Client: What surface does this 64-residue minibinder cover on its target, the rhodanese-related sulfurtransferase from Candidatus Babela massiliensis?

Target: MSLSKCMWRANHSEINKSDKEQFYKKLYLINVNDQNLFNDARIKGSINLAFNEIENKVKNLNKDFKTIVYCTDYACTESDRVAKVLKNLGFKNVLIYRGGIQEWYQLSLKDPKDYPFEGPATTKFLKRPIEKMDSDLNSNEIQIINAQDLSKLLKISANK

Starting binder: QSPEVDFSGLSEEEFEELFEKYSVDVNQEHYQKVLDNNADEEEQKRLFDEVLFKYYELFLASKQ

The two are predicted to dock like this:
């Protein structure tokens, strides 16, 4: 990473667009659960996006960013549906985290540094045994990311 | 007229450390607002001031 001269000037009006991109990670982590569940249980760094608002709300996002979508558990198909819509809207690098918040929560209990979790975690399904299902709902156009690789991705320093 | 942030004491290495530790949180706050506000380019420019203030607060906290 290279610091720009605008950081040393500490003047907002002098910071141009390319310098601003150094201040945020080029990653979207999208939780597609309803807002109540999002507030109760989420992967640290997640943004919440309702399926029925996708086309309107994502139009101003950068479609070149790596975009990870997840929902509740291995059986949930909402992340597949959202990922397909994002890809049709031109998002170039969309991946699905199949384990969802259930798997992440249980991993966070064993290794909170590697699997940072947020929320009071009051919903009982979070503690139920994980049932890995090989769902063939995913199209061959959308890649899958596992929990370990997602964990590594969340720790990576900014690159440009 | 000048912004309220002052990064003059922040090295590139110190910023990289803050970014590695906190960019996930800073990104989440920023992009959630972009989504919630349906922010166009002009509004995203205004929201960026909040990103700068967040890193400024983190910088100050790191210095004790």
């Amino acid at each position: 990473m290279s610091l720009s001269k605008c950081m040393w000037r500490a003047n907002h009006s002098e910071i141009n667009k390319s310098d601003k991109e150094q201040f945020y990670k080029k990653l979207y982590l999208i939780n597609v659960n309803d807002q109540n569940l999002f507030n109760d249980a989420r992967i640290k760094g997640s943004i919440n996006l309702a399926f029925n608002e996708i086309e309107n709300k994502v139009k101003n996002l950068n479609k070149d960013f790596k975009t990870i979508v997840y929902c509740t558990d291995y059986a949930c198909t909402e992340s597949d549906r959202v990922a397909k819509v994002l890809k049709n809207l031109g998002f170039k690098n969309v991946l699905i985290y199949r384990g969802g918040i259930q798997e992440w929560y249980q991993l966070s209990l064993k290794d909170p540094k590697d699997y940072p979790f947020e929320g009071p975690a009051t919903t009982k399904f979070l503690k139920r045994p994980i049932e890995k299902m090989d769902s063939d709902l995913n199209s061959n156009e959308i890649q899958i990311i596992n929990a370990q690789d997602l964990s590594k991705l969340l720790k990576i320093s900014a690159n440009k | 007229q000048s912004p309220e942030v002052d990064f003059s004491g922040l090295s590139e290495e110190e910023f990289e450390e803050l970014f590695e530790k906190y960019s996930v949180d800073v990104n989440q706050e920023h992009y959630q607002k972009v989504l919630d506000n349906n922010a166009d380019e002009e509004e995203q420019k205004r929201l960026f001031d909040e990103v700068l203030f967040k890193y400024y607060e983190l910088f100050l906290a790191s210095k004790q």

Consultant: Its two helices cover target helices, strands and loops, from Phe23 and Tyr24 across Ile47 to Asn60. All structures and outcomes here are model predictions, so experiments might disagree.

Client: With binder Glu12 to Tyr and Leu35 to Arg, how does binding compare with the start?

Consultant: It is predicted to be far worse, with no reliable pose. In the first helix, Glu12 hydrogen-bonds to target Leu3, and Leu35 sits against target Ile47, Lys57, Val58 and Leu61. Arginine probably suits that greasy, lysine-flanked patch poorly, though neither mutation is isolated.

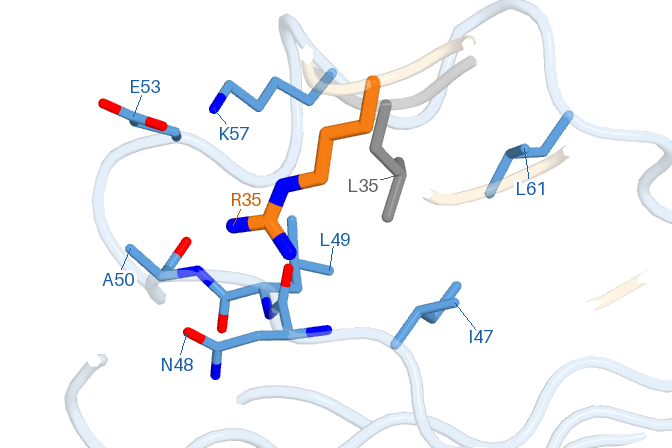
Leu35 to Arg, overlaid on the earlier pose near target Ile47, Lys57 and Leu61, with the old side chain gray, the new orange and the target blue. Throughout, dashed lines are the polar contacts of just the one model drawn; only those that persist from model to model count as bonds in the text.

Client: Are Pro3 to Gln and Val5 to Tyr expected to increase affinity?

Consultant: No, little change is expected. Both opening-loop positions lose touch with target His12, suggesting that contact is dispensable. The starting design stays.

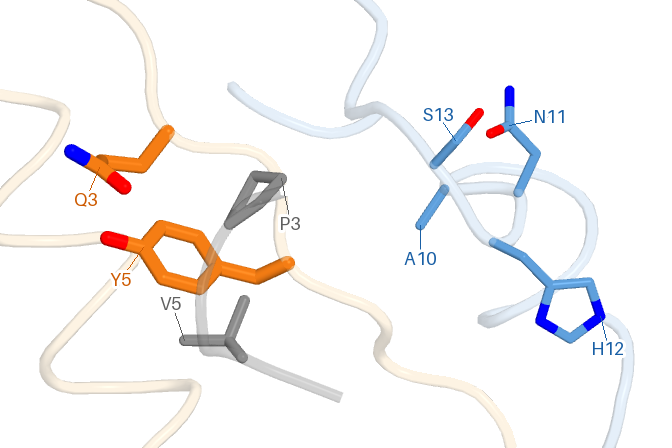
Pro3 to Gln and Val5 to Tyr near target Asn11 and His12.

Client: Up, down or flat for Val5 to Phe with Ala39 to Leu?

Consultant: Up, by prediction, making this the best design so far. The contacts don't explain it: position 5 leaves target His12 without a steady new partner, while position 39, between the helices, keeps its backbone hydrogen bond to target Asn60.

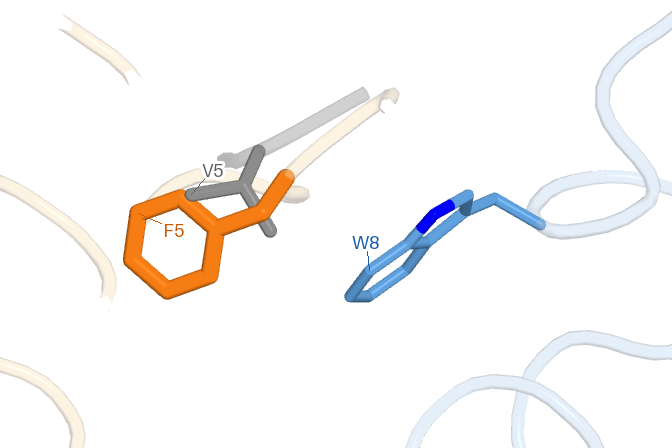
Val5 to Phe near target Trp8, with the old binder overlaid on the new pose.

Client: Tell me whether Ser8 to His and Asp25 to Glu affect binding.

Consultant: They seem to: predicted binding weakens, so neither stays. The loop histidine gains a hydrogen bond to target His12. In the first helix, Glu25 keeps the salt bridge to target Lys44 but loses Asp25's packing there, a possible cost.

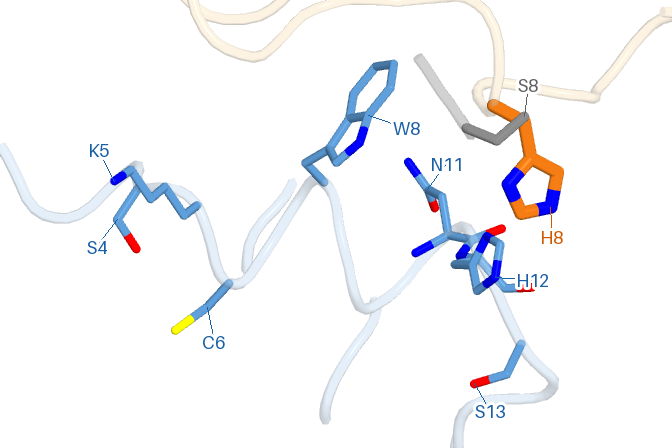
Ser8 to His near target Trp8 and His12.

Client: How do Phe15 to Leu and Phe19 to Arg affect the favourability of binding?

Consultant: It goes up in the model, and both carry forward. These first-helix rings both rested on target Phe23. In a shifted pose, Leu15 meets target Asp19, Arg19 lies along target Gln22 and Phe23, and binder Leu18 reaches Phe23 too. Arginine may suit this edge by pairing a greasy stem with a polar tip.

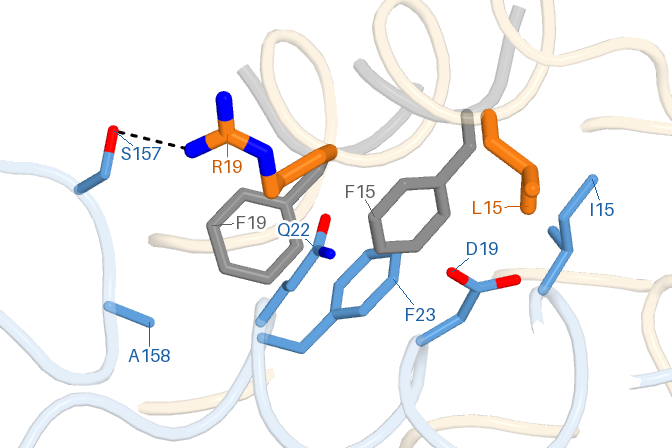
Phe15 to Leu and Phe19 to Arg near target Asp19, Gln22 and Phe23, with the old binder overlaid on the new pose.

Client: How does Arg19 to Lys with Tyr31 to Gln compare with the best design so far?

Consultant: Predicted binding is comparable, so neither is adopted. The pose shifts, and lysine, also long and positive, keeps arginine's packing while hydrogen-bonding to target Gln22. In the first helix, Gln31 loses the ring's contacts with target Tyr24 and Phe65, but retains Tyr28 and Ile47 and bonds to Leu27's backbone.

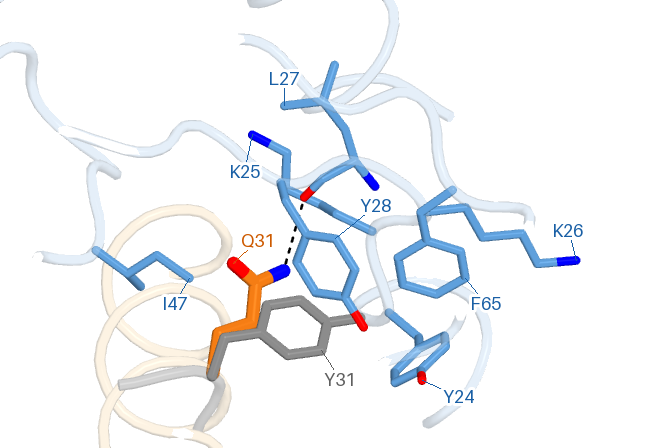
Tyr31 to Gln among target Tyr24, Leu27, Tyr28 and Ile47.

Client: Should Leu18 to Phe, Ser23 to Glu and Leu39 to Ile increase affinity?

Consultant: Yes, an increase is expected, and all three carry forward. Phe18 stays on target Phe23. Where serine only grazed that ring, the longer Glu23 reaches target Ser157 and hydrogen-bonds to Ala158's backbone. Ile39 loses the bond to target Asn60, while binder Phe5 and Arg19 gain bonds to target Lys20 and Gln22, respectively. No single mutation can take the credit.

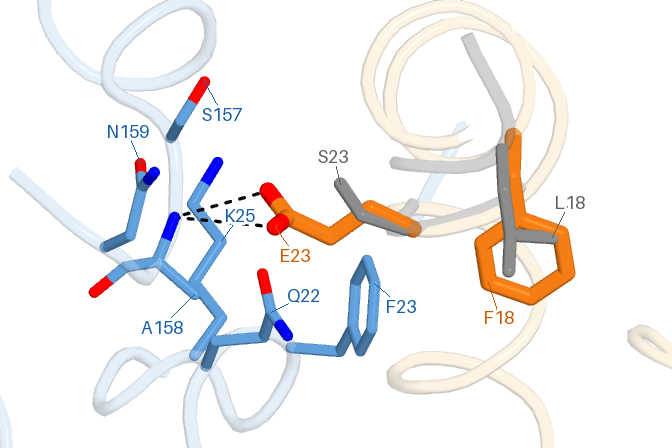
Leu18 to Phe and Ser23 to Glu near target Phe23, Ser157 and Ala158.

Client: Up, down or flat for Asn27 to Ile with His30 to Asn?

Consultant: Sharply down in the prediction, with no dependable pose. Midway along the first helix, Asn27 hydrogen-bonds to the backbone of target Phe23 and Lys25, which isoleucine's side chain cannot do. His30 only brushes target Tyr24, so Asn27 seems the greater loss.

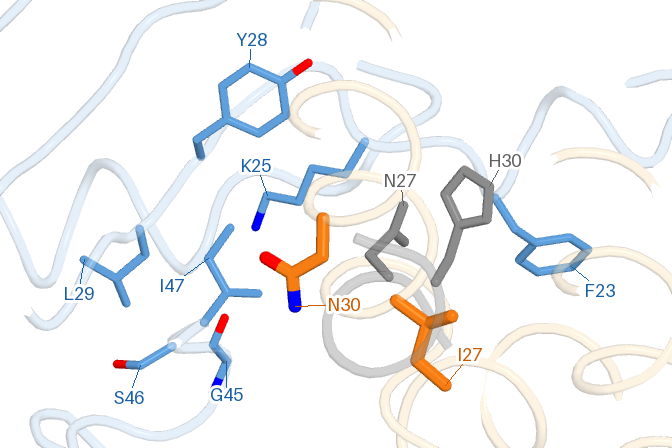
Asn27 to Ile and His30 to Asn, overlaid on the earlier pose near target Phe23, Lys25 and Tyr28.

Client: Do Glu23 to Val, Leu35 to Phe and Leu52 to Ile affect binding?

Consultant: Apparently: modelled binding weakens, and the pose moves. Val23 trades target Ser157 and Ala158 for Phe23 and Lys25, forfeiting a hydrogen bond, which may hurt. Phe35 keeps leucine's partners, while second-helix Ile52 swaps target Lys20 for Ile15.

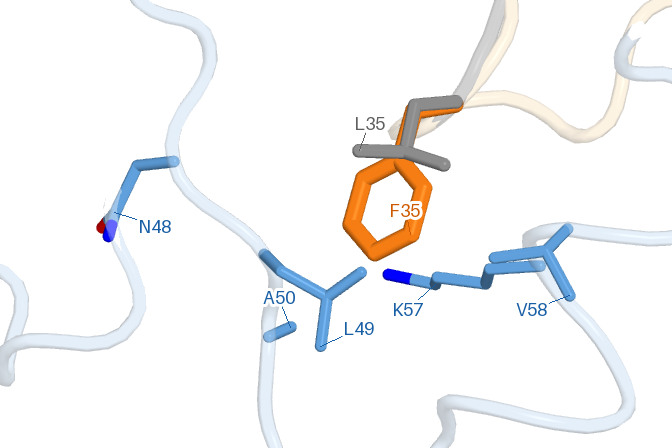
Leu35 to Phe near target Leu49, Lys57 and Val58, with the old binder overlaid on the new pose.

Client: How favourable is binding with Ser8 to Pro and Arg19 to Gln?

Consultant: Predicted favourability drops steeply. Neither residue at position 8 holds the target. In a shifted pose, uncharged Gln19 still bonds to target Gln22's backbone but loses its side-chain bond and target Asn159. Reach or charge may matter, though proline could also disturb the loop.

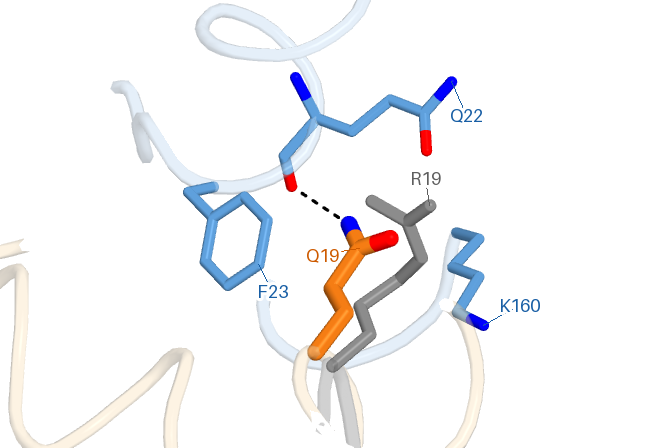
Arg19 to Gln near target Gln22 and Phe23, with the old binder overlaid on the new pose.

Client: How does Arg19 to Ile with Glu23 to Pro compare?

Consultant: It is predicted to bind far worse, in an altered pose. Ile19 keeps target Phe23 but cannot hydrogen-bond to Gln22. Pro23 lets go of target Ser157 and Ala158, and may distort the helix.

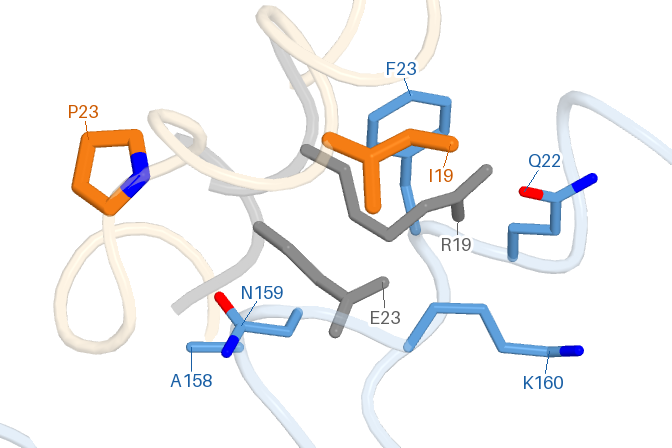
Arg19 to Ile and Glu23 to Pro near target Gln22, Phe23 and Ala158, with the old binder overlaid on the new pose.

Client: Are Leu15 to Phe and Val24 to Ala expected to increase affinity?

Consultant: No, a decrease is expected. Phe15 adds target Gln22 to its Phe23 contact, while binder Arg19 loses its bonds to Gln22, so the ring may crowd it out. Further along the helix, the smaller Ala24 still touches target Lys44.

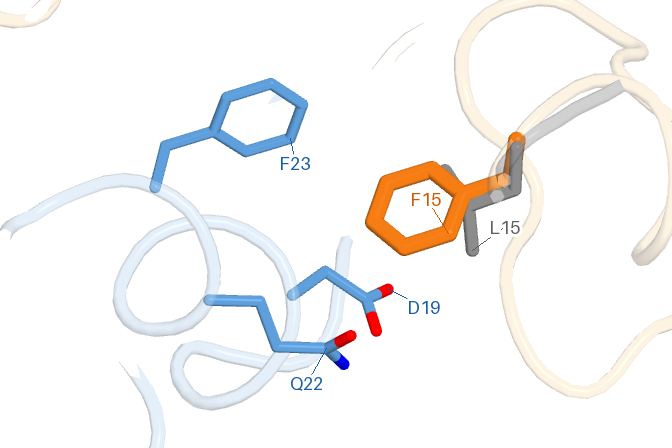
Leu15 to Phe near target Gln22 and Phe23, with the old binder overlaid on the new pose.

Client: Up, down or flat for Asn27 to Leu with Asp40 to Met?

Consultant: Far down, by prediction, and the pose is uncertain. Asp40, in the connecting loop, merely grazes target Asn60. Leucine, like isoleucine, cannot make Asn27's side-chain hydrogen bonds, again suggesting a need for polarity there.

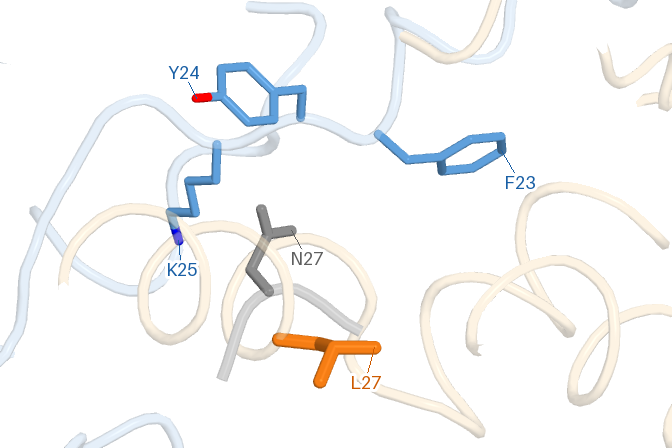
Asn27 to Leu, overlaid on the earlier pose near target Phe23, Tyr24 and Lys25.

Client: Tell me whether Gln28 to Phe, Asn38 to Glu and Ile39 to Val affect binding.

Consultant: They seem to: predicted binding weakens greatly, and the pose shifts. In the first helix, Phe28 rests on target Gly45 and Ser46 without glutamine's bond to Ser46's backbone. In the loop, Glu38 trades hydrogen bonds to target Asn60 for a salt bridge to Lys59, and Val39 still only skims Asn60. The lost bonds probably outweigh the new charge pair.

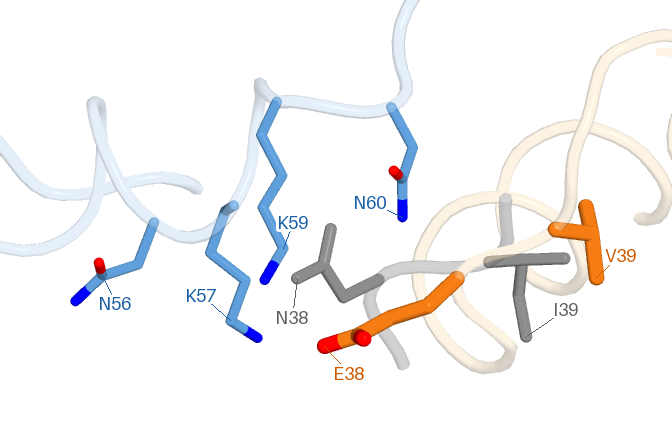
Asn38 to Glu and Ile39 to Val near target Lys59 and Asn60.

Client: What happens to favourability with Asp25 to Pro, Asn38 to Gly and Ile39 to Arg?

Consultant: It falls steeply in the model, leaving no trustworthy pose. Proline removes a like charge near target Glu118 but may kink the helix. Glycine lacks Asn38's side chain for gripping target Asn60, and arginine brings positive charge near target Lys59. Any could be responsible.

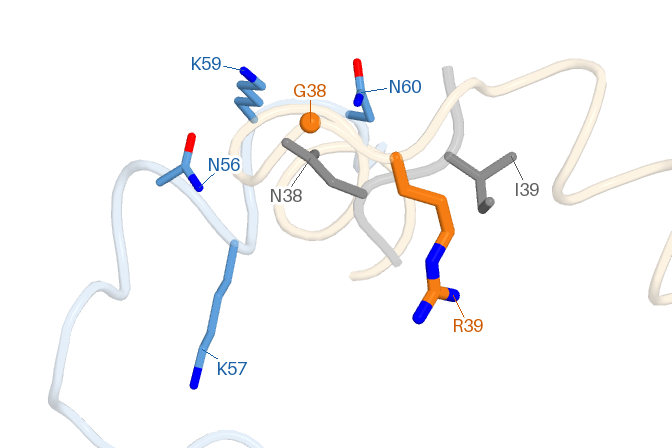
Asn38 to Gly and Ile39 to Arg, overlaid on the earlier pose near target Lys59 and Asn60.

Client: How does Glu12 to Tyr with Arg19 to Ser compare?

Consultant: It is predicted to bind worse. Position 12 has no steady target partner either way. Ser19 loses the bonds to target Gln22 and scarcely reaches Phe23 and Asn159, probably because it is too short.

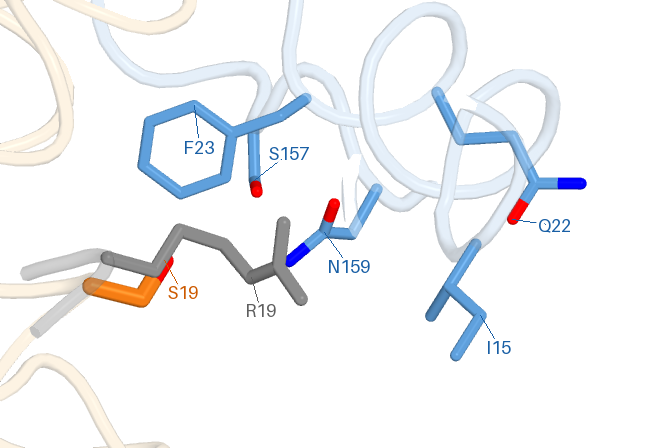
Arg19 to Ser near target Gln22, Phe23 and Asn159.

Client: Which design is best overall?

Consultant: The one with Phe5, Leu15, Phe18, Arg19, Glu23 and Ile39. It is predicted to bind far better than the start, with a confidently modelled interface.

Final binder: QSPEFDFSGLSEEELEEFREKYEVDVNQEHYQKVLDNNIDEEEQKRLFDEVLFKYYELFLASKQ

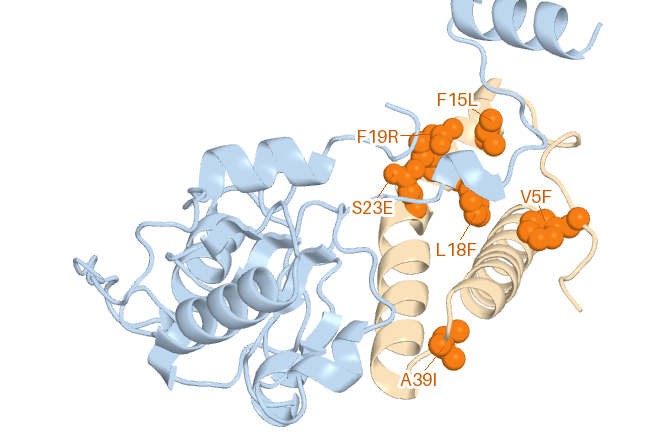
The whole final complex, with the target pale blue, the binder pale orange and changed side chains as orange spheres.

Client: What does this target want from a binder?

Consultant: The predictions favor hydrophobic packing alongside hydrogen bonds to the target's backbone, though the mutations come in groups, so individual preferences are inferences. Target Phe23 gathers binder Phe7, Leu15, Phe18, Phe48 and Leu52, while Leu35 covers target Leu49, Lys57 and Val58. Binder position 19 suits long, positive arginine or perhaps lysine, reaching target Gln22, and position 23 suits glutamate, reaching target Ala158. Binder Asn27, Gln28 and Asn38 supply amides for hydrogen bonding, while position 31 appears to accept tyrosine or glutamine.

The predictions argue against greasy replacements at 27 or 28, short or uncharged residues at 19, arginine at 35, and prolines within the first helix.